# An antibody Fv against a bacterial blue copper protein

The site on this bacterial blue (type 1) copper domain-containing protein is a patch of loops and strands rich in carboxylates, small polar side chains and glycines. A binder has to pay for stripping water from these groups, with few large hydrophobic residues to bury in return.

Target: MTEKASIEIKNFAFVPKTLTVKKGTAITFTNQDPVGHTATADDGSFDTGLIAAGESESVTFDKAGIYTYHCAPHPYMKATIVVE

Starting Fv: VH: QVQLQQSGADLVRPGASVKLSCTASGFTIKNFPMHWVKQRPEQGLEWIGRISADSGKAKYAPKFQDKATLTADTSSNTAYLQLSSLTSEDTAVYYCGRPFKTISWGQGTTLTVSS VL: DIVMTQSQKLMSTSVGDRVSITCKASQIVSNWLAWYQQKPGQSPKPLIYLVSNRHTGVPDRFTGSGSGTDFTLTINNVQSDDLADYFCLQLLSLPLTFGAGTKLELK

Computed backbone of the complex, before any changes:
Amino acid sequence: MTEKASIEIKNFAFVPKTLTVKKGTAITFTNQDPVGHTATADDGSFDTGLIAAGESESVTFDKAGIYTYHCAPHPYMKATIVVE
Amino acid sequence: QVQLQQSGADLVRPGASVKLSCTASGFTIKNFPMHWVKQRPEQGLEWIGRISADSGKAKYAPKFQDKATLTADTSSNTAYLQLSSLTSEDTAVYYCGRPFKTISWGQGTTLTVSS
Amino acid sequence: DIVMTQSQKLMSTSVGDRVSITCKASQIVSNWLAWYQQKPGQSPKPLIYLVSNRHTGVPDRFTGSGSGTDFTLTINNVQSDDLADYFCLQLLSLPLTFGAGTKLELK
């Protein structure tokens, strides 16, 4: 079974700011803001690209590690995914 | 090194279907939704859609909703663009792309639909 | 759909010149604007993202500017290697839309 988790994007923030998941988890980013956002890894290991207002995008994490990421057009929006 | 290697489909008949491929190396398509664009000399670049490889969910530009089908195979790290009911208007170069800050494109596949 | 207009289809220039290529959006796209370079027989190559940031490996003679709806790609000290088509792209909303392109050629 593929483990699933969710991150909400609202009020120019990722919620939760730190999310811990198992390897193989698919994470869905749901944009609840009226503007577009991205979830862009600081090390370049993932990027959702544009998540338009009201839309979602999914990324799967197969390797353990600590992944810091941000919104590219809003770089002050930062968060962390911990994969165990 | 990050690369997108696209298939070499060349010449097809009107009314047929074709499936173009885009194989990634240096990254997994699970982590980067894959985009497709069409380029014709007089009409420029047009965005076809993008696919989330894990969920299989795709978004399409309205004009391609009934023409294109995006799929992906994570085990082969390959994204696909299927075009149906081909006409001369489908003659173009097709690019797949990986988002990172903007979008970086593969080398392109030239499709010719001859009557 | 957001229409991206590049009013100049063709610009003639000389090596060493300064060239400005414009792109206008039909509605505000804020900083969601990129520029691409394409040479004959090649795929589009990323130049500029988020209006003014150079993509990896892009020479500093390429600069991007603008905001809202009006954007400019400036090429200082044009080189023969810069002769290409240049496209803008908006990434604010789906469908993603491109300008029709501006071809830069030598006089």

All structures and binding effects here are computed, not measured. Binder residues carry H: or L: for the heavy or light chain, and target residues have no prefix. Numbering is sequential along each chain and follows no antibody scheme. Each step mutates the reference, the best design so far.

## CDR-H2 and the target strand

Step 1. Carrying H:D54→L, the Fv is probably a much stronger binder than the starting design. The aspartate hydrogen-bonds to T60, whereas leucine lies along S58, V59 and T60. Elsewhere, H:R50 gains a hydrogen bond to the L50 backbone and L:N31 meets P73, while H:K30 loses its backbone bond to T60. Fuller coverage of the strand may explain the gain. The mutation is kept.

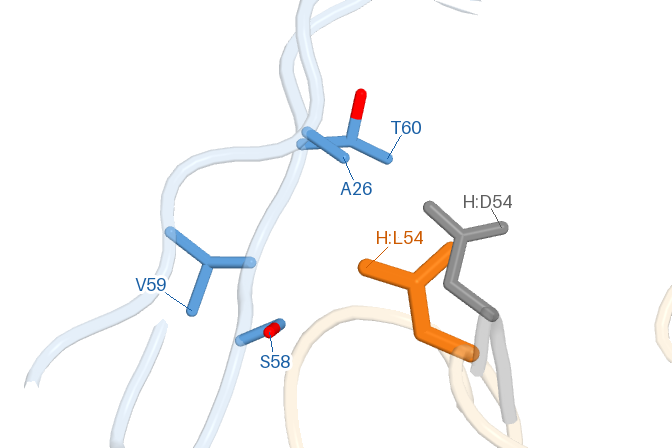
H:D54→L beside S58, V59 and T60, with the old side chain gray, the new one orange and target residues blue. Each close-up shows one of several predicted models, with close polar atoms joined by dashes; a bond that most other predictions lack is treated as absent in the text.

Step 2. Once H:S52→Y is in the sequence, predicted affinity is much lower. Serine hydrogen-bonds to E57; tyrosine instead rests against E57 and T48 and bonds to the T48 backbone. H:N31, H:R50 and H:L54 each lose a contact, suggesting that the ring displaces its neighbours. Serine stays.

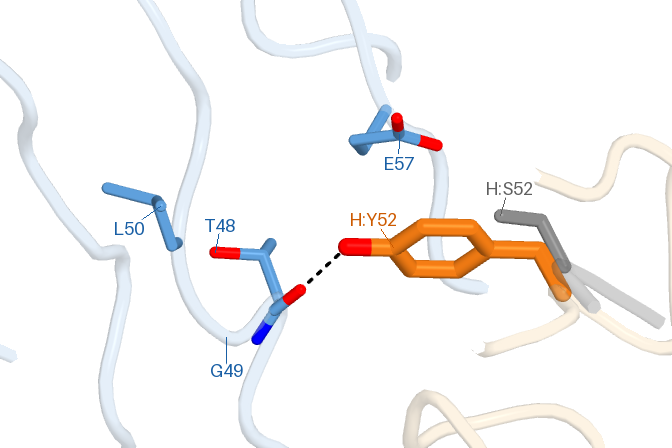
H:S52→Y with T48, G49, L50 and E57.

## CDR-L3 and the first loop of each chain

Step 3. The L:L91→S variant should bind less tightly than the reference and is dropped. Either side chain at this CDR-L3 position only grazes L50. H:K101 gains a hydrogen bond to H70, but H:F100 comes away from T40, G44 and D47. The leucine may therefore act indirectly, by supporting CDR-H3.

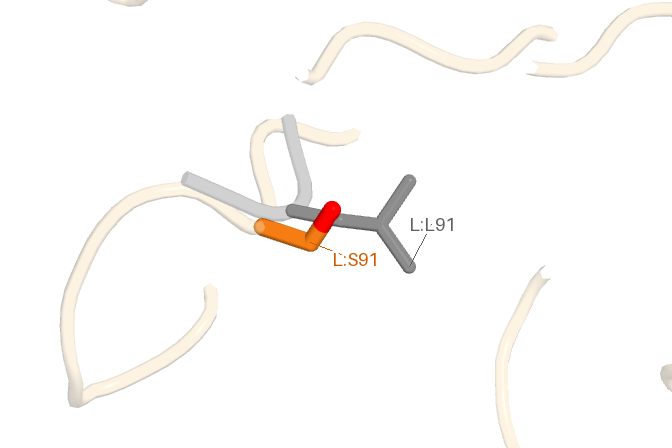
L:L91→S, with no target residue near enough to draw.

Step 4. The H:N31→F + L:L92→M change is predicted to hurt binding badly. In CDR-H1, phenylalanine retains the F46 contact and backbone pairing with D47, but gives up asparagine's V59 contact and hydrogen bond to the T60 backbone. The CDR-L3 residue barely reaches L50 in either form. The contacts point to the heavy-chain mutation, though it is not isolated. Neither is kept.

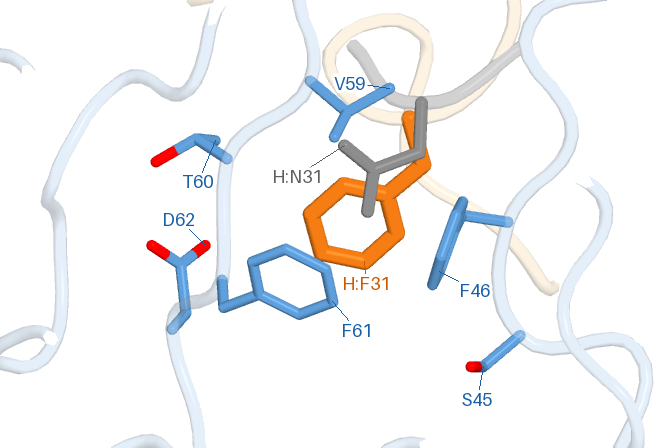
H:N31→F among F46, V59 and T60.

Step 5. H:S55→D + L:N31→S weakens modelled binding and is discarded. The shorter serine in CDR-L1 loses asparagine's packing against P73 and its hydrogen bond to that backbone. H:D55, like the serine it replaces, has no stable partner, but it adds negative charge against an acidic target. Either could be costly.

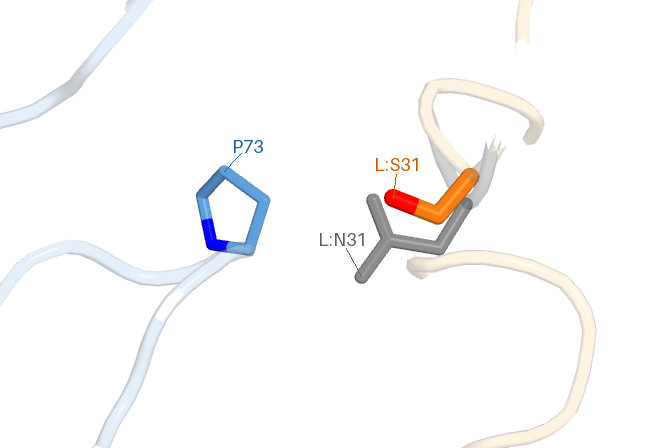
L:N31→S next to P73.

## The heavy chain around E57

Step 6. Following H:S52→K, the Fv is expected to bind far more weakly, so serine remains. Lysine replaces the hydrogen bond to E57 with a salt bridge and reaches the S56 backbone. However, H:R50 loses its bond to L50, and L:N31 leaves P73. Complementary charge apparently cannot make up for fitting a long side chain here.

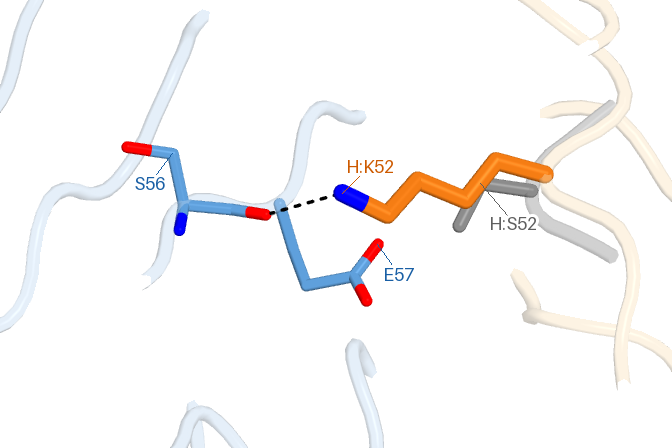
H:S52→K with S56 and E57.

Step 7. Carrying H:P33→R + H:S52→K + H:L54→H, the Fv is probably a far weaker binder than the reference. Both arginine and lysine pair with E57, while H:R50 loses its own salt bridge there. Histidine makes none of leucine's strand contacts, and the backbone bond from H:N31 to D47 breaks. Crowded positive charge and an uncovered strand are both plausible causes. The set is dropped.

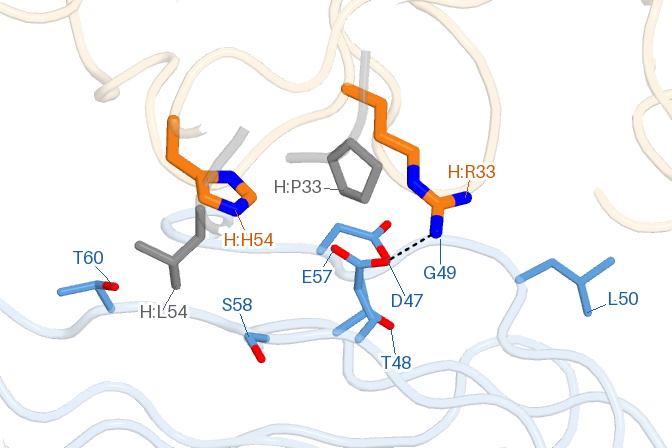
H:P33→R and H:L54→H with T48, E57, S58 and T60.

## CDR-H3 and the acidic loop

Step 8. Once H:K57→R + H:F100→Y is in place, computed affinity is higher, and both mutations enter the reference. Tyrosine preserves the ring's contacts with T40, G44 and D47 and adds a hydrogen bond to the A41 backbone, a natural partner for a hydroxyl. In CDR-H2, arginine brushes S56, where lysine has no lasting contact. The new bond may help, but the two contributions are not separated.

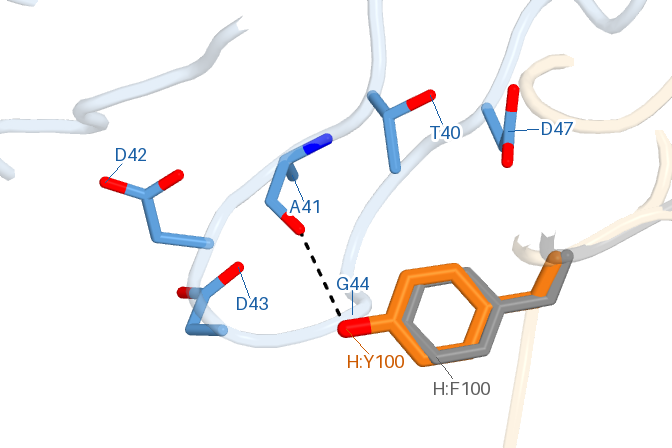
H:F100→Y with T40, A41, G44 and D47.

Step 9. The H:P99→K + H:Y100→W variant should bind much less tightly than the reference. Lysine forms a salt bridge with D47, which proline only skims. Tryptophan still bonds to A41 but loses T40, and the light chain sheds contacts with G36, H37 and L50. The larger pair may shift how the Fv sits. Neither is retained.

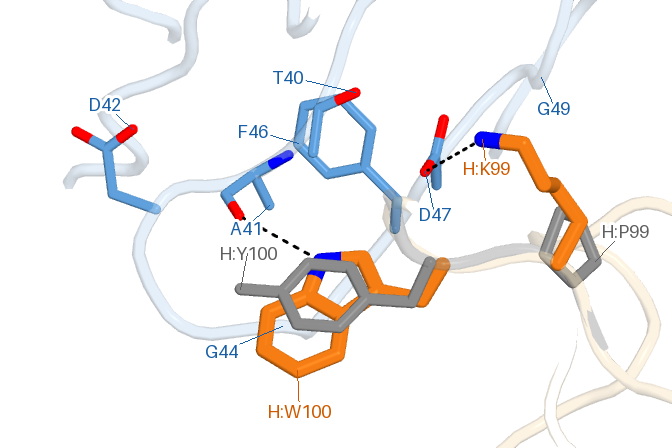
H:P99→K and H:Y100→W with T40, A41, G44 and D47.

## The E57 region and the light-chain edge

Step 10. The H:S52→K change, now on the updated reference, again hurts predicted binding severely and is rejected. Lysine trades serine's hydrogen bond for a salt bridge to E57, while the bridges from H:R50 to E57 and H:K59 to E55 disappear. A new ion pair has to be weighed against what it displaces.

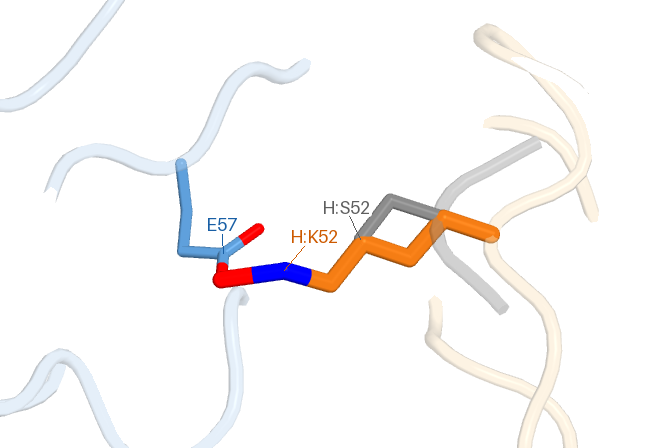
H:S52→K beside E57.

Step 11. L:N31→Q + L:L91→F is expected to weaken binding, and the reference stands. Glutamine reproduces asparagine's interactions with P73, and phenylalanine, like leucine, hardly meets L50. Only the contact between L:L94 and L50 is lost, so the contacts explain little.

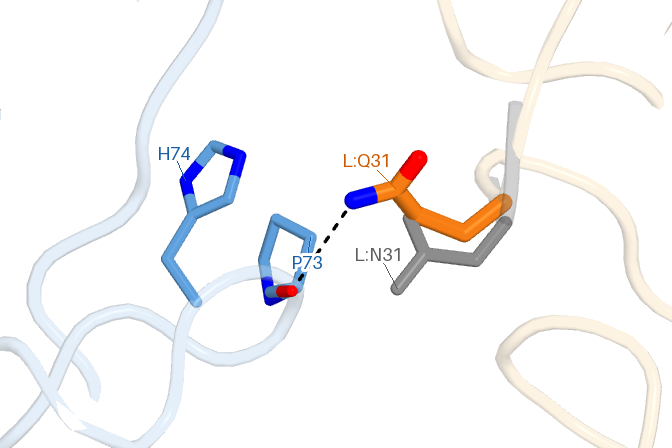
L:N31→Q with P73 and H74.

## CDR-H1 and CDR-H3 over the central loop

Step 12. Following H:P33→R, the Fv is modelled to bind much more weakly. Proline sits against T48 and E57; arginine bonds to the T48 and L50 backbones and pairs with E57. The salt bridges of H:R50 and H:K59 go, as does the bond from L:N31 to P73. In this sequence context the exchange seems unfavorable, and it is not kept.

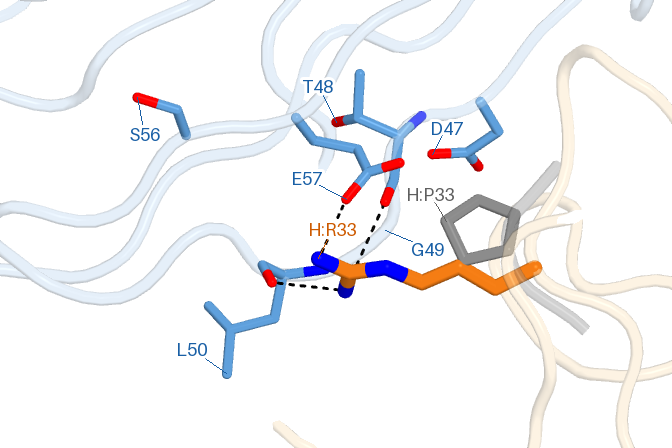
H:P33→R with T48, L50 and E57.

Step 13. Carrying H:F32→G + L:L50→M, the Fv is probably a weaker binder than the reference. Glycine removes the ring that covers S45, F46 and D47, and H:Y100 loses its hold on A41 and D47. In CDR-L2, methionine contacts A72 and P73 just as leucine does. Lost packing and a looser CDR-H1 are likely, though unisolated, causes. Both mutations are dropped.

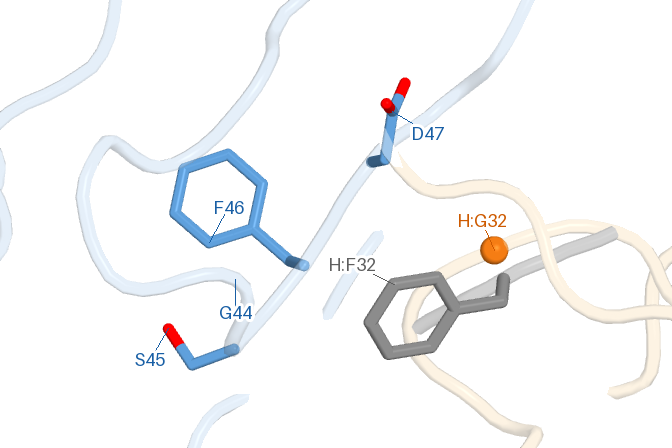
H:F32→G with S45, F46 and D47.

Step 14. Once H:P33→R + H:A58→T + H:P99→Y is in the sequence, predicted affinity is higher, and this variant becomes the reference. Arginine makes the same polar interactions as in step 12, with the same losses elsewhere, but now lies against T48 and G49. Tyrosine covers D47 and G49, which proline scarcely reaches, and H:K101 gains T40. Neither H:A58 nor H:T58 has a steady target contact. Since arginine alone is unfavorable, one or both companions matter, plausibly tyrosine through its added packing.

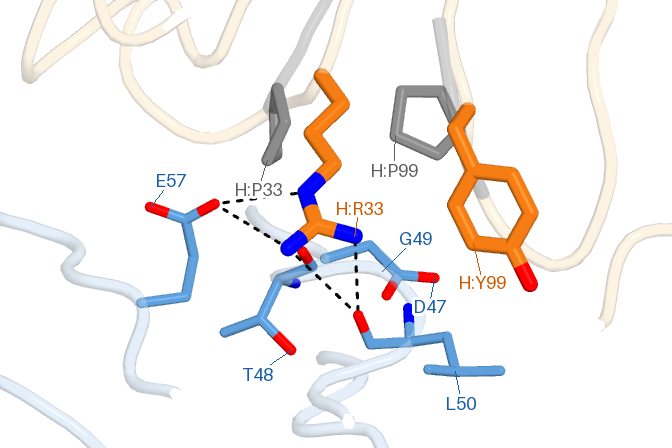
H:P33→R and H:P99→Y with D47, T48, G49, L50 and E57.

Step 15. The H:N31→I + H:Y100→S variant should bind far less tightly than the reference and is set aside. Isoleucine keeps F46, V59 and the backbone pairing with D47, but touches T60 without asparagine's hydrogen bond. Serine gives up both the aromatic packing and the A41 bond. Either loss could contribute.

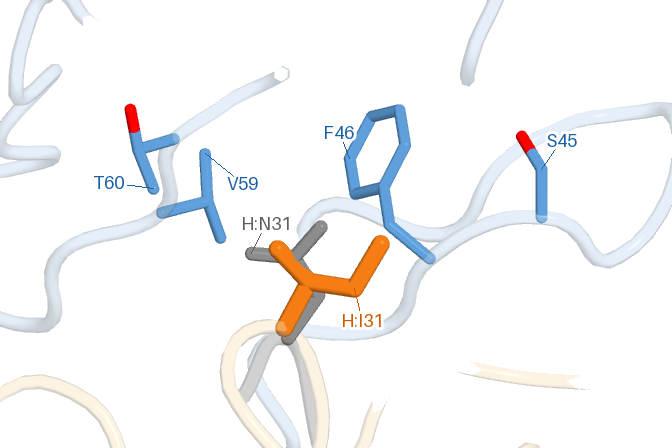
H:N31→I with F46, V59 and T60.

## Across the heavy-chain loops

Step 16. The H:F32→P + H:S52→A + H:L54→F change hurts computed binding and is not adopted. Proline loses most of the phenylalanine's loop contact, alanine cannot hydrogen-bond to E57, and H:F54 misses V59. The bonds from H:N31 to D47 and H:R33 to T48 also vanish, perhaps because the proline between them distorts CDR-H1.

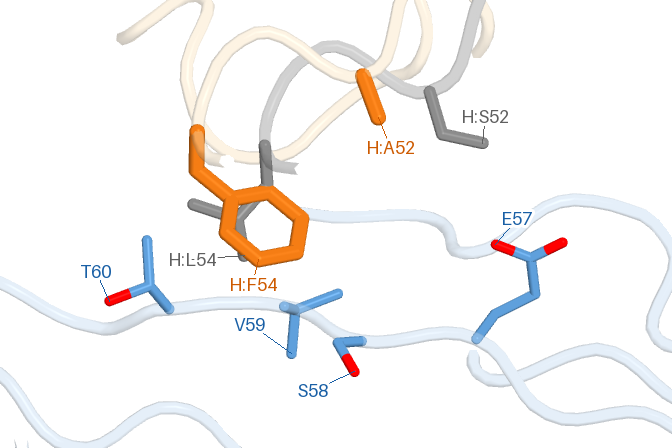
H:S52→A and H:L54→F along E57, S58, V59 and T60.

Step 17. H:Y100→F + L:N31→S leaves predicted binding about unchanged, and the reference stays. Phenylalanine keeps the ring contacts without the A41 bond. L:N31 is by now only marginally in touch with P73, so serine has little to lose. The ring may matter more than its hydroxyl, which cautions against crediting tyrosine alone for step 8.

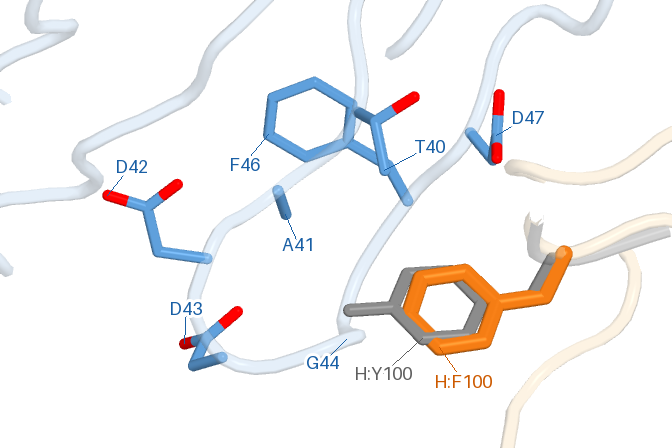
H:Y100→F with T40, A41, G44 and D47.

Step 18. Following H:R33→P + H:L54→D, the Fv is expected to bind about as strongly as before, and the reference is retained. Both mutations restore starting residues. Proline keeps only the T48 contact. Aspartate, unlike at the start, now lies along S58, V59 and T60 and hydrogen-bonds to both S58 and T60. Covering the strand may count for more than hydrophobicity, although the two reversions could also offset each other.

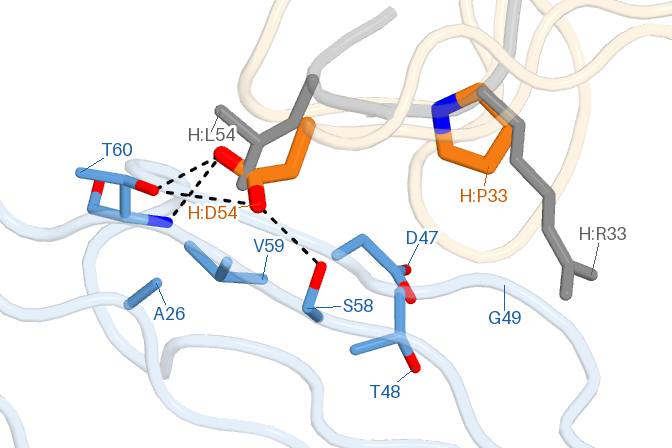
H:R33→P and H:L54→D with T48, S58, V59 and T60.

## The whole interface

The best design is that of step 14, predicted to bind far more strongly than the start. It carries H:P33→R + H:D54→L + H:K57→R + H:A58→T + H:P99→Y + H:F100→Y.

Final Fv: VH: QVQLQQSGADLVRPGASVKLSCTASGFTIKNFRMHWVKQRPEQGLEWIGRISALSGRTKYAPKFQDKATLTADTSSNTAYLQLSSLTSEDTAVYYCGRYYKTISWGQGTTLTVSS VL: DIVMTQSQKLMSTSVGDRVSITCKASQIVSNWLAWYQQKPGQSPKPLIYLVSNRHTGVPDRFTGSGSGTDFTLTINNVQSDDLADYFCLQLLSLPLTFGAGTKLELK

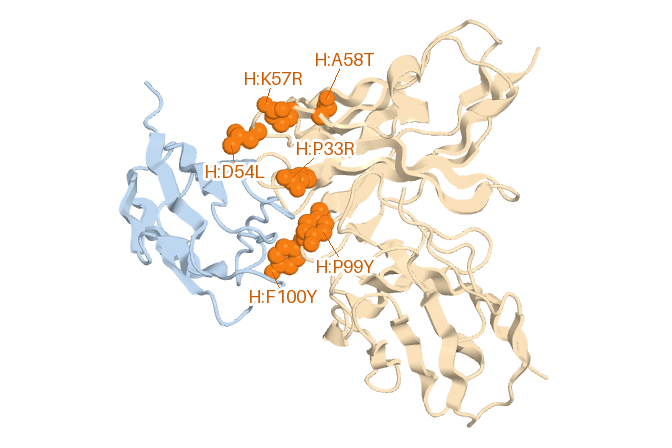
The final complex, with the target pale blue, the binder pale orange and side chains that differ from the start as orange spheres.

The predictions favor a heavy chain that covers the T40–L50 loop with rings and hydrogen-bonds to the target's backbone. H:F32, H:Y99 and tyrosine or phenylalanine at H:100 supply the rings. Compact polar residues, H:N31 and H:S52, engage T60 and E57. H:54 should span S58–T60, as leucine does and as aspartate can in a suitable context. Arginine at H:33 joins loop and strand, but appears in an improved design only alongside H:T58 and H:Y99, and proline remains an option. On the light chain, L:W32 and L:L50 cover the edge around P73, and L:L91 is best left alone.

The predictions disfavor long or bulky residues at H:52, as well as combinations that make H:31 hydrophobic, remove the ring at H:32 or H:100, or put lysine and tryptophan at H:99 and H:100. Acidic as this target is, adding positive charge is not enough: new salt bridges to E57 often come at the expense of existing contacts.